Interviewer: The target is a RelE/ParE family toxin of a type II toxin-antitoxin system from Pseudomonadota.

Target sequence: MTYEPNSNNDENRVYELEFNETALKEFETLNATIAEQFLKKLEEVLLNPHIPKNKLHGANAKNLYKIKLRKVGYRLVYEVRDDKLVVLVITVGRRDTVYDNI

Starting nanobody, numbered sequentially along the chain: AVQLQASGGGFVQPGGSLRLSCAASGFTGIILGMGWFRQAPGKEREFVSYIGWWSGLTYYEDSVKGRFTISRDNSKNTVYLQMNSLRAEDTATYYCAARIFSYSRTRMEQYWGQGTQVTVSS

In silico complex, binder last:
Amino acid sequence: MTYEPNSNNDENRVYELEFNETALKEFETLNATIAEQFLKKLEEVLLNPHIPKNKLHGANAKNLYKIKLRKVGYRLVYEVRDDKLVVLVITVGRRDTVYDNI
Amino acid sequence: AVQLQASGGGFVQPGGSLRLSCAASGFTGIILGMGWFRQAPGKEREFVSYIGWWSGLTYYEDSVKGRFTISRDNSKNTVYLQMNSLRAEDTATYYCAARIFSYSRTRMEQYWGQGTQVTVSS
């Protein structure tokens, strides 16, 4: 009995949010304003996680996407697992270091 | 334990209004959204409305669009359903539901309240 914002559209699947252990610890250290901004964007991502302009480039960046908070210099990287309908947060942090944990 | 306490149900004539509220407590985690479902006797539970907690995006079942309005107060962990232009077919037990990301399980979970009765009758 989950919510169904568009139950008559087979193309609009609802994804679950998961964090790996490292990402959850990183997320918990964010100040509230930054965490709230990421949560707003994650709610939209769960309804449509494949956003081409945010896709990470590179041979090993398969199904990895970023969320940018440009004003504060923070980024979040998530993986889309279409077979399980999961958006998995891989890492979150300052833009200069966030990709070091991938 | 997670508790969803719903209130605001009652008896009302057709064309009347009611406002439901539901407060969430006892959780360790982050609310990602809250919503309302309803169940009439002998029928399956059906979706009514949902609000994304941080985005504020709202969703409605077609039969209630334009009549029902969902809203939330983040500081009180409370969701509201303003029900206007009520009809006999809106008669049901209304259940609050919450999607909460659990820190301990590191995953999204859905929780249910006990429900509040709405009866629309002459």
């Amino acid at each position: 009995m989950t919510y169904e914002p568009n139950s008559n559209n087979d193309e609009n699947r609802v994804y679950e949010l998961e964090f790996n252990e490292t990402a959850l610890k990183e997320f918990e250290t964010l100040n509230a304003t930054i965490a709230e901004q990421f949560l707003k964007k994650l709610e939209e991502v769960l309804l449509n996680p494949h956003i081409p302009k945010n896709k990470l480039h590179g041979a090993n960046a398969k199904n990895l996407y970023k969320i940018k908070l440009r004003k504060v210099g923070y980024r979040l990287v998530y993986e889309v697992r279409d077979d399980k309908l999961v958006v998995l947060v891989i890492t979150v942090g300052r833009r200069d270091t966030v990709y070091d944990n991938i | 334990a997670v508790q969803l306490q719903a209130s605001g149900g009652g008896f009302v004539q057709p064309g009347g209004s009611l406002r439901l509220s539901c407060a969430a407590s006892g959780f360790t985690g982050i609310i990602l959204g809250m919503g309302w479902f309803r169940q009439a006797p002998g029928k399956e539970r059906e979706f009514v409305s949902y609000i994304g907690w941080w985005s504020g995006l709202t969703y409605y079942e077609d039969s209630v669009k334009g009549r029902f309005t969902i809203s939330r107060d983040n500081s009180k962990n409370t969701v509201y359903l303003q029900m206007n232009s009520l009809r006999a077919e809106d008669t049901a037990t209304y259940y609050c539901a919450a999607r909460i990301f659990s820190y301990s399980r590191t995953r999204m979970e859905q929780y249910w309240g006990q429900g509040t009765q709405v009866t629309v009758s002459s």

Designer: Every structure and outcome here is computed, with nothing measured.

Interviewer: What happens with the binder swap tryptophan 54 to isoleucine, in the CDR2 loop?

Designer: Predicted binding is weaker. Trp54 lies against the target's helical residues Glu36, Leu39, Lys40 and Glu43, and its backbone hydrogen-bonds to Glu43. The isoleucine candidate has no reliable modelled position, perhaps because a small branched side chain cannot cover the same surface as a broad ring.

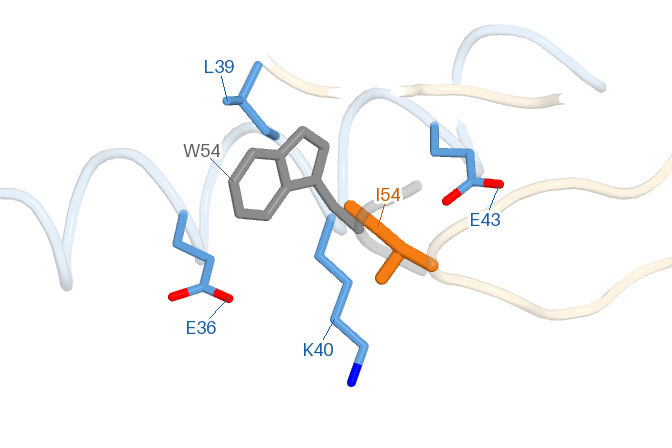
Tryptophan 54 to isoleucine, with the old side chain gray, the new one orange, and target Glu36, Leu39, Lys40 and Glu43 blue. The close-ups each come from a single predicted structure, whose polar contacts are dashed; the text goes by what most predictions agree on, which may be fewer bonds.

Interviewer: And leucine 32 to aspartate, in CDR1?

Designer: It ranks worse. Leu32 makes a hydrophobic contact with Leu17 on a target strand, whereas with aspartate the binder's placement is uncertain. Burying a charge beside leucine is probably costly.

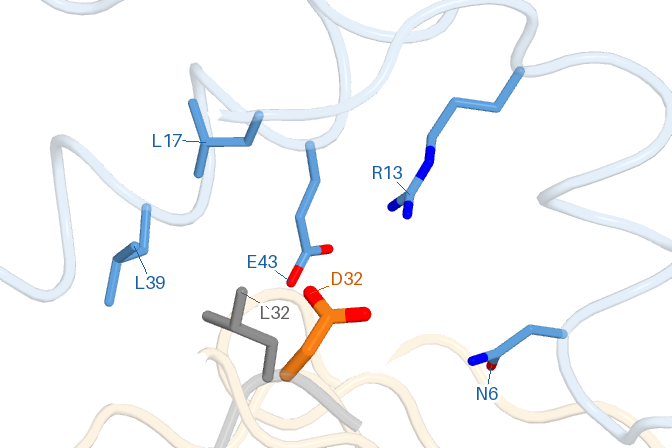
Leucine 32 to aspartate, near target Leu17, Leu39 and Glu43.

Interviewer: What about threonine 106 to glycine, in CDR3?

Designer: Predicted affinity rises, and this becomes the parent sequence, the base for subsequent swaps. Thr106 rested on target Leu24; glycine only grazes target Glu18 and Phe19, while binder Phe101 gains contact with Glu18. Removing the side chain may let the loop settle closer to the strand.

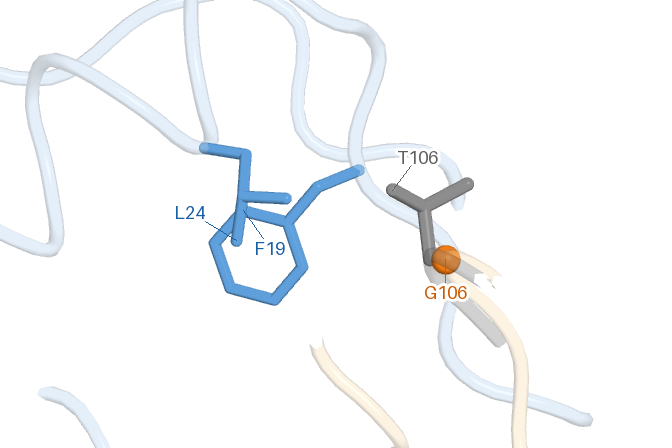
Threonine 106 to glycine, beside target Phe19 and Leu24.

Interviewer: Next door, arginine 107 to lysine?

Designer: The ranking is about level, so arginine stays. It brushes target Leu17, and lysine brushes Leu17 and Glu18. Both are long, positive and only lightly engaged, which may make them interchangeable here.

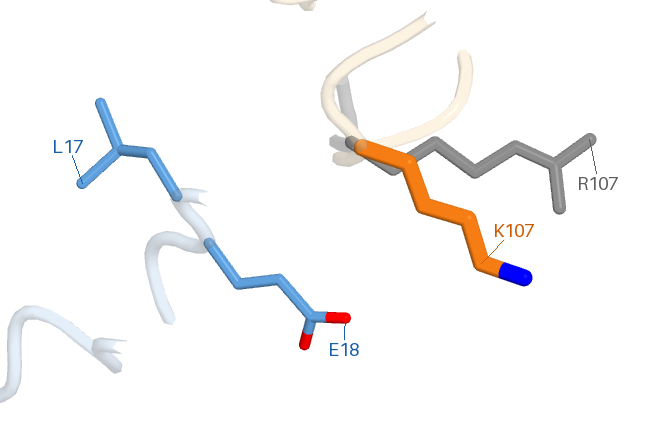
Arginine 107 to lysine, with target Leu17 and Glu18.

Interviewer: How does leucine 57 to aspartate fare, in CDR2?

Designer: It is predicted to destabilize the complex. Leu57 has no consistent target contact and the candidate has no dependable pose, so contacts don't explain this. Repulsion from nearby target Glu44 is one possibility.

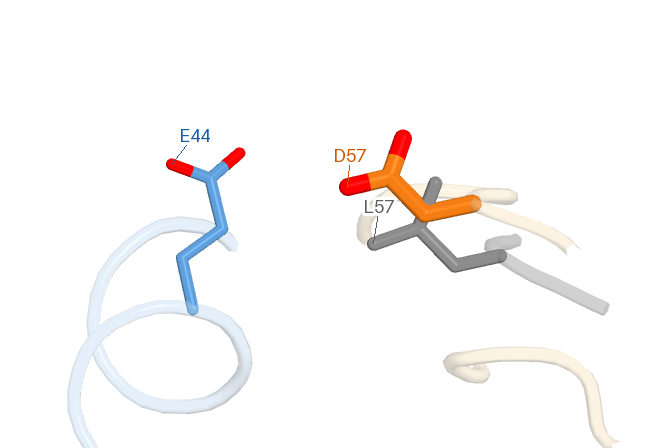
Leucine 57 to aspartate, near target Glu44.

Interviewer: Suppose serine 55 to threonine, in CDR2, comes with glycine 106 to serine?

Designer: Together they rank worse. Thr55 keeps serine's backbone and side-chain hydrogen bonds to target Glu43 and adds packing against Lys40 and Glu43. Ser106 skims target Glu18 and Phe19, as glycine did, plus Leu24. These contacts don't account for the decline, and neither swap can be blamed alone.

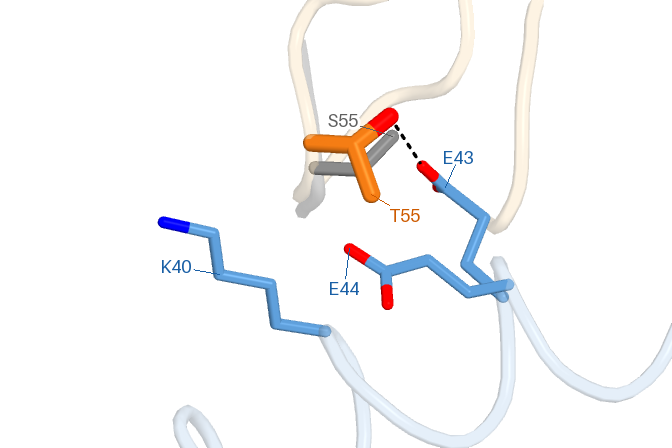
Serine 55 to threonine, with target Lys40, Glu43 and Glu44.

Interviewer: What does methionine 34 to valine do, in CDR1?

Designer: Predicted affinity is essentially unchanged, and the parent sequence stands. Neither side chain steadily touches the target. Binder Phe101 loses its contact with target Glu18, apparently at little cost.

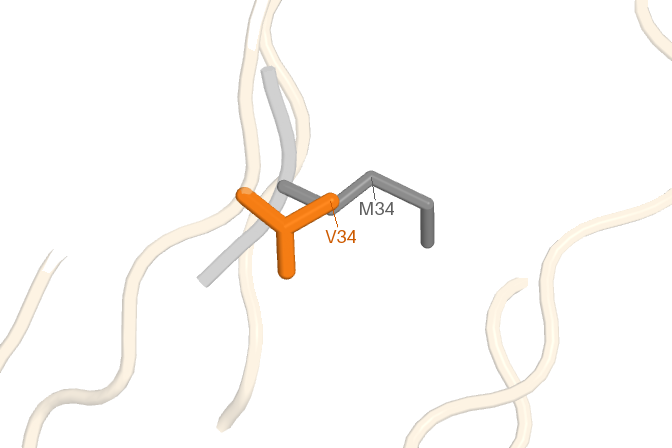
Methionine 34 to valine, with no target residue close enough to draw.

Interviewer: And tryptophan 53 to proline, in CDR2?

Designer: That ranks far worse. The Trp53 backbone hydrogen-bonds to target Glu43, and the proline candidate cannot be placed with confidence. Proline lacks an amide hydrogen and restricts the backbone, so it could both remove that bond and distort the loop.

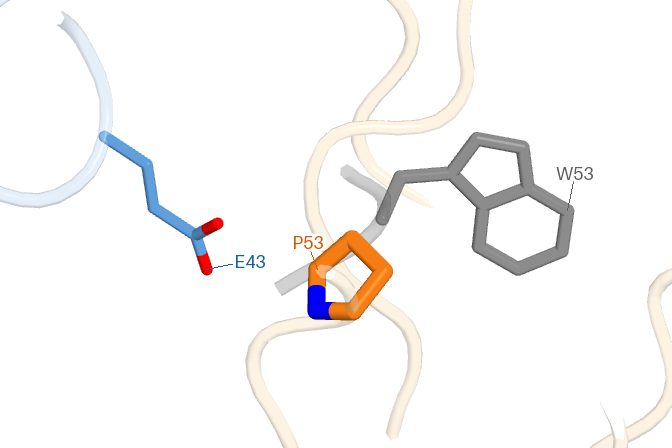
Tryptophan 53 to proline, beside target Glu43.

Interviewer: How about tryptophan 54 to aspartate?

Designer: Predicted affinity falls sharply, and no trustworthy pose emerges. Aspartate would replace the ring's broad cover of the helix with a short negative group near target Glu36 and Glu43. Lost packing and repulsion plausibly add together.

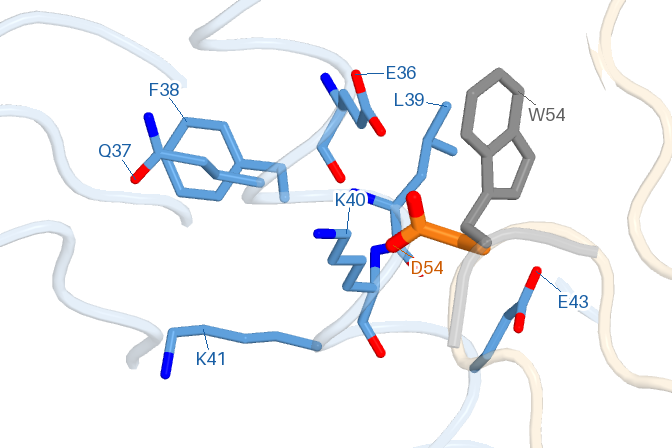
Tryptophan 54 to aspartate, laid onto the earlier design's pose, near target Glu36, Leu39, Lys40 and Glu43.

Interviewer: Back in CDR3, phenylalanine 101 to valine?

Designer: Predicted binding is stronger, and valine joins the parent sequence. Phe101 touched target Leu17, Glu18, Phe19 and Leu24; valine keeps only Leu17 and Phe19. But backbone-to-backbone hydrogen bonds appear from binder Gly106 to target Phe19 and from binder Met108 to target Leu17, while binder Arg107 settles against target Glu18.

The smaller side chain seems to make room for CDR3 to pair with the strand. That may outweigh two lost contacts, binder Tyr50 with target Tyr3 and binder Trp112 with target Met1.

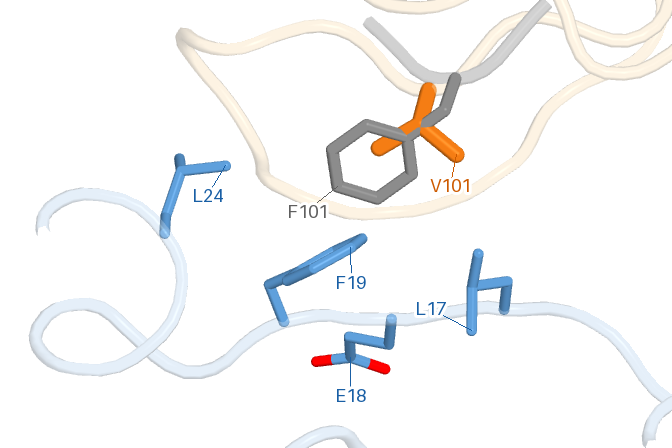
Phenylalanine 101 to valine, among target Leu17, Glu18, Phe19 and Leu24.

Interviewer: What comes of tryptophan 54 to valine?

Designer: The candidate ranks far worse, with its binding geometry unresolved. Valine is hydrophobic, but probably too short to span the target helix from Glu36 to Glu43 as tryptophan does.

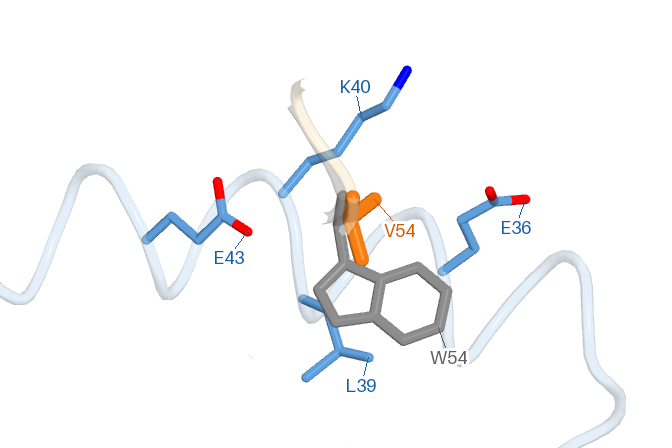
Tryptophan 54 to valine, facing target Glu36, Leu39, Lys40 and Glu43.

Interviewer: And tryptophan 54 to leucine, together with tyrosine 103 to phenylalanine in CDR3?

Designer: Predicted binding is much weaker. Leu54 retains target Leu39 and Lys40 and the backbone bond to Glu43, but no longer packs against Glu36 or Glu43. Phe103, lacking the hydroxyl, keeps target Leu24 and trades Glu28 for Phe19 and Phe27.

Elsewhere, binder Leu32 shifts from target Leu17 to Leu39, binder Val101 loses Leu17, and binder Ile30 loses target Phe27. New framework contacts with target Met1 and Tyr3 apparently don't compensate. This candidate cannot separate the two swaps.

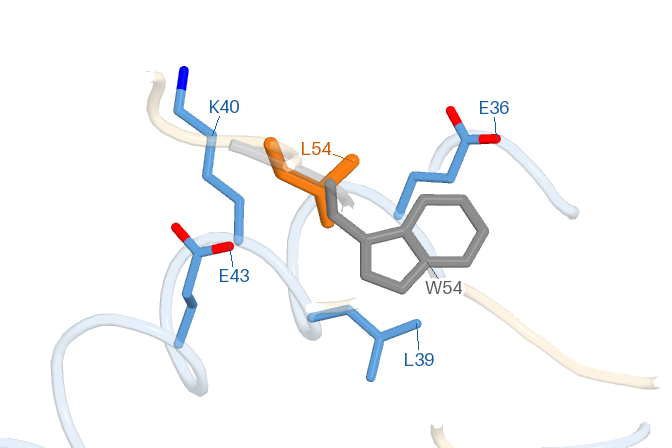
Tryptophan 54 to leucine, with target Glu36, Leu39, Lys40 and Glu43.

Interviewer: What about tryptophan 54 to tyrosine?

Designer: It ranks about the same, and tryptophan remains. Tyrosine reaches the same target residues and preserves the backbone bond to Glu43, though binder Val101 loses target Leu17. This suggests that a large, flat aromatic ring is what suits this helix surface.

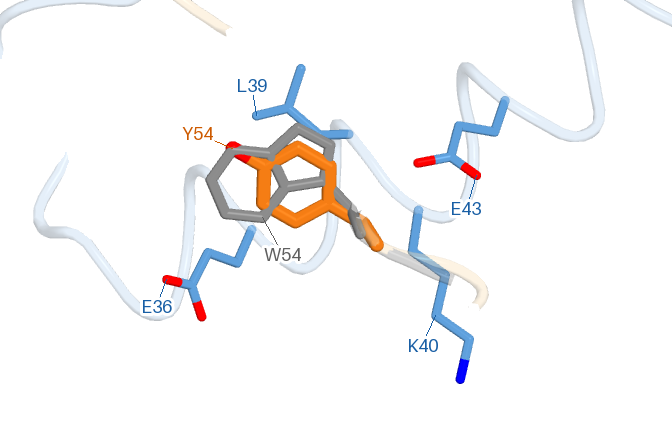
Tryptophan 54 to tyrosine, beside target Glu36, Leu39, Lys40 and Glu43.

Interviewer: And serine 55 to proline?

Designer: That is predicted to destabilize the complex greatly, and it yields no credible pose. Ser55 bonds to target Glu43 through both backbone and side chain. Proline offers neither an amide hydrogen nor a hydroxyl, so both bonds would presumably go.

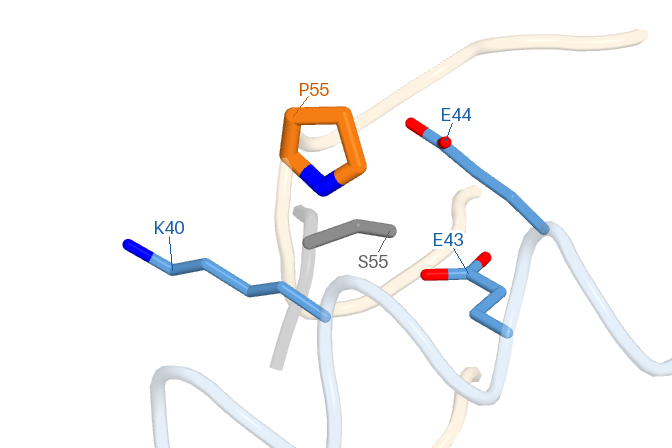
Serine 55 to proline, near target Lys40, Glu43 and Glu44.

Interviewer: How does tryptophan 53 to arginine do alongside valine 101 to methionine?

Designer: Predicted affinity falls steeply. In the parent sequence, Trp53 bonds to target Glu43 and Val101 sits against target Leu17 and Phe19; the candidate's contacts are too uncertain to read. Arginine might disturb CDR2, or methionine might crowd the strand pairing, but their shares are unknown.

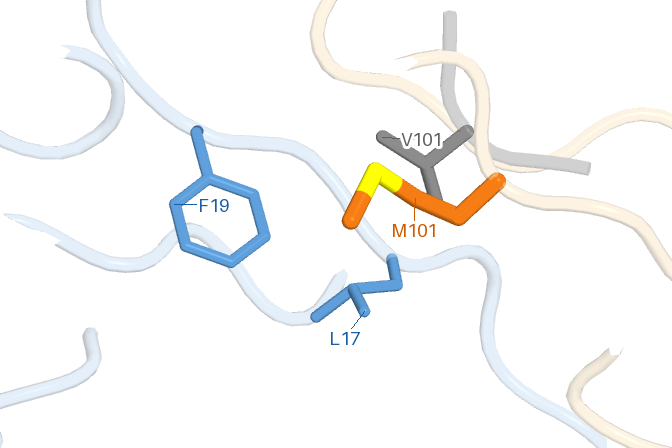
Valine 101 to methionine, with target Leu17 and Phe19.

Interviewer: What happens with tyrosine 50 to glycine, in CDR2?

Designer: It ranks better and is carried forward. Tyr50 was touching target Met1, while glycine has no lasting contact, and binder Tyr103 also loses target Leu24. Those losses don't explain the gain, though removing the ring might let neighboring loops relax.

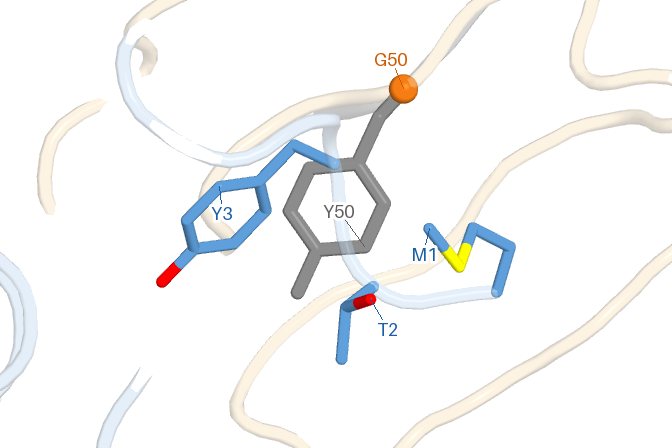
Tyrosine 50 to glycine, near target Met1, Thr2 and Tyr3.

Interviewer: And arginine 99 to lysine with arginine 105 to threonine, both in CDR3?

Designer: The pair is predicted to stabilize the complex, so both enter the parent sequence. Arg99 grazed target Met1, Val14 and Glu16, whereas lysine grazes only Val14. Thr105 lightly meets target Phe19, where Arg105 had no steady partner. Binder Ile30 gains Phe19 too, and binder Tyr103 recovers target Leu24. Improved hydrophobic packing may be the reason, but neither swap earns the credit alone.

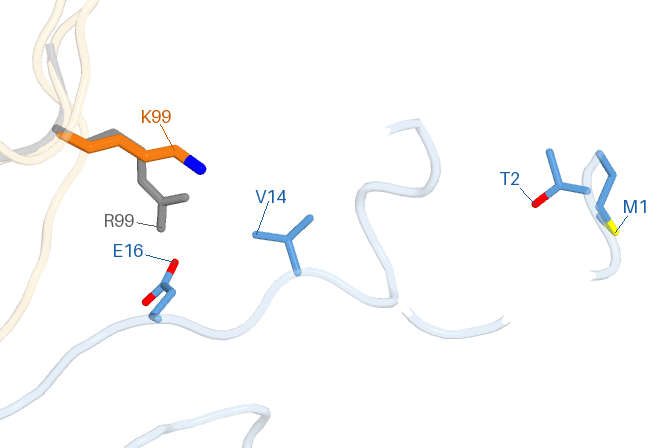
Arginine 99 to lysine, with target Met1, Thr2, Val14 and Glu16.

Interviewer: What about isoleucine 30 to threonine, in CDR1, plus tryptophan 54 to methionine?

Designer: This candidate ranks far worse and has no convincing placement. Ile30 nestles among target Phe19, Phe27 and Leu39, a greasy patch likely to suit threonine poorly. Methionine also removes the ring that covered the helix. Either or both could be responsible.

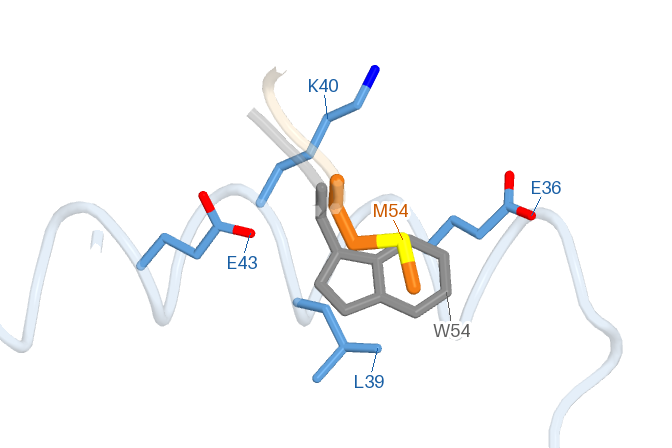
Tryptophan 54 to methionine, facing target Glu36, Leu39, Lys40 and Glu43.

Interviewer: And tryptophan 54 to leucine by itself?

Designer: Predicted binding is far weaker, with no reliable pose. Leucine probably cannot match tryptophan's reach across target Glu36, Leu39, Lys40 and Glu43. It could therefore have driven the earlier decline alongside binder Phe103, although the parent sequence differed there.

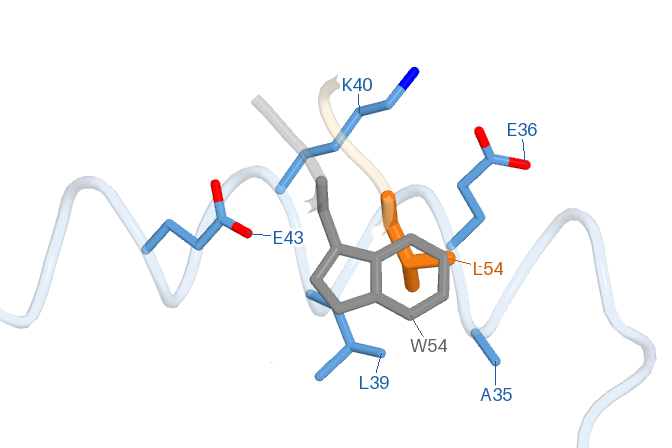
Tryptophan 54 to leucine, near target Ala35, Glu36, Leu39, Lys40 and Glu43.

Interviewer: Which candidate ranks best overall?

Designer: The one combining tyrosine 50 to glycine, arginine 99 to lysine, phenylalanine 101 to valine, arginine 105 to threonine and threonine 106 to glycine. It ranks far better than the start, and its interface is predicted with confidence.

Its sequence: AVQLQASGGGFVQPGGSLRLSCAASGFTGIILGMGWFRQAPGKEREFVSGIGWWSGLTYYEDSVKGRFTISRDNSKNTVYLQMNSLRAEDTATYYCAAKIVSYSTGRMEQYWGQGTQVTVSS

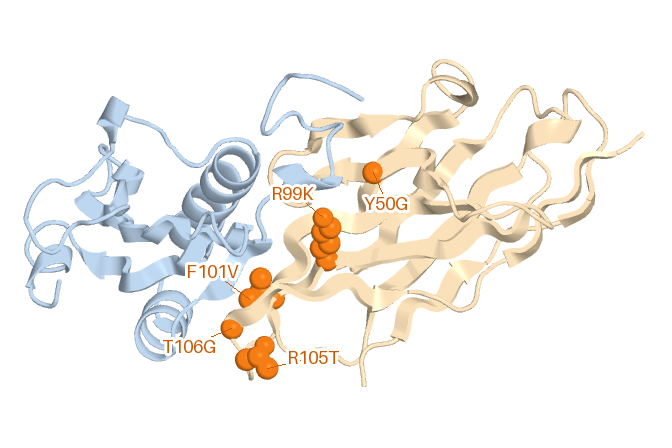
The whole final complex, with the target pale blue, the binder pale orange and side chains that differ from the start as orange spheres.

Interviewer: So what does this target want from a binder?

Designer: At the target helix, the predictions favor a large aromatic at binder position 54, tryptophan or tyrosine, with the backbone of 53 to 55 and the Ser55 hydroxyl bonding to target Glu43. Hydrophobic binder residues carry the adjoining surface: Ile30 against target Phe19, Phe27 and Leu39, and Leu32 against target Leu17. Binder Tyr103 covers target Leu24 and Glu28.

At the strand, they favor compact Val101 and Gly106 in the binder, with the backbones of Gly106 and Met108 pairing with target Phe19 and Leu17. Binder Arg107 adds a salt bridge to target Glu18. Glycine at 50 is also preferred, as are Lys99 and Thr105 together.

They argue against aliphatic side chains at 54, proline at 53 or 55, and aspartate at 32, 54 or 57. Overall, they favor a broad ring against the helix and small side chains where the binder's backbone approaches the strand.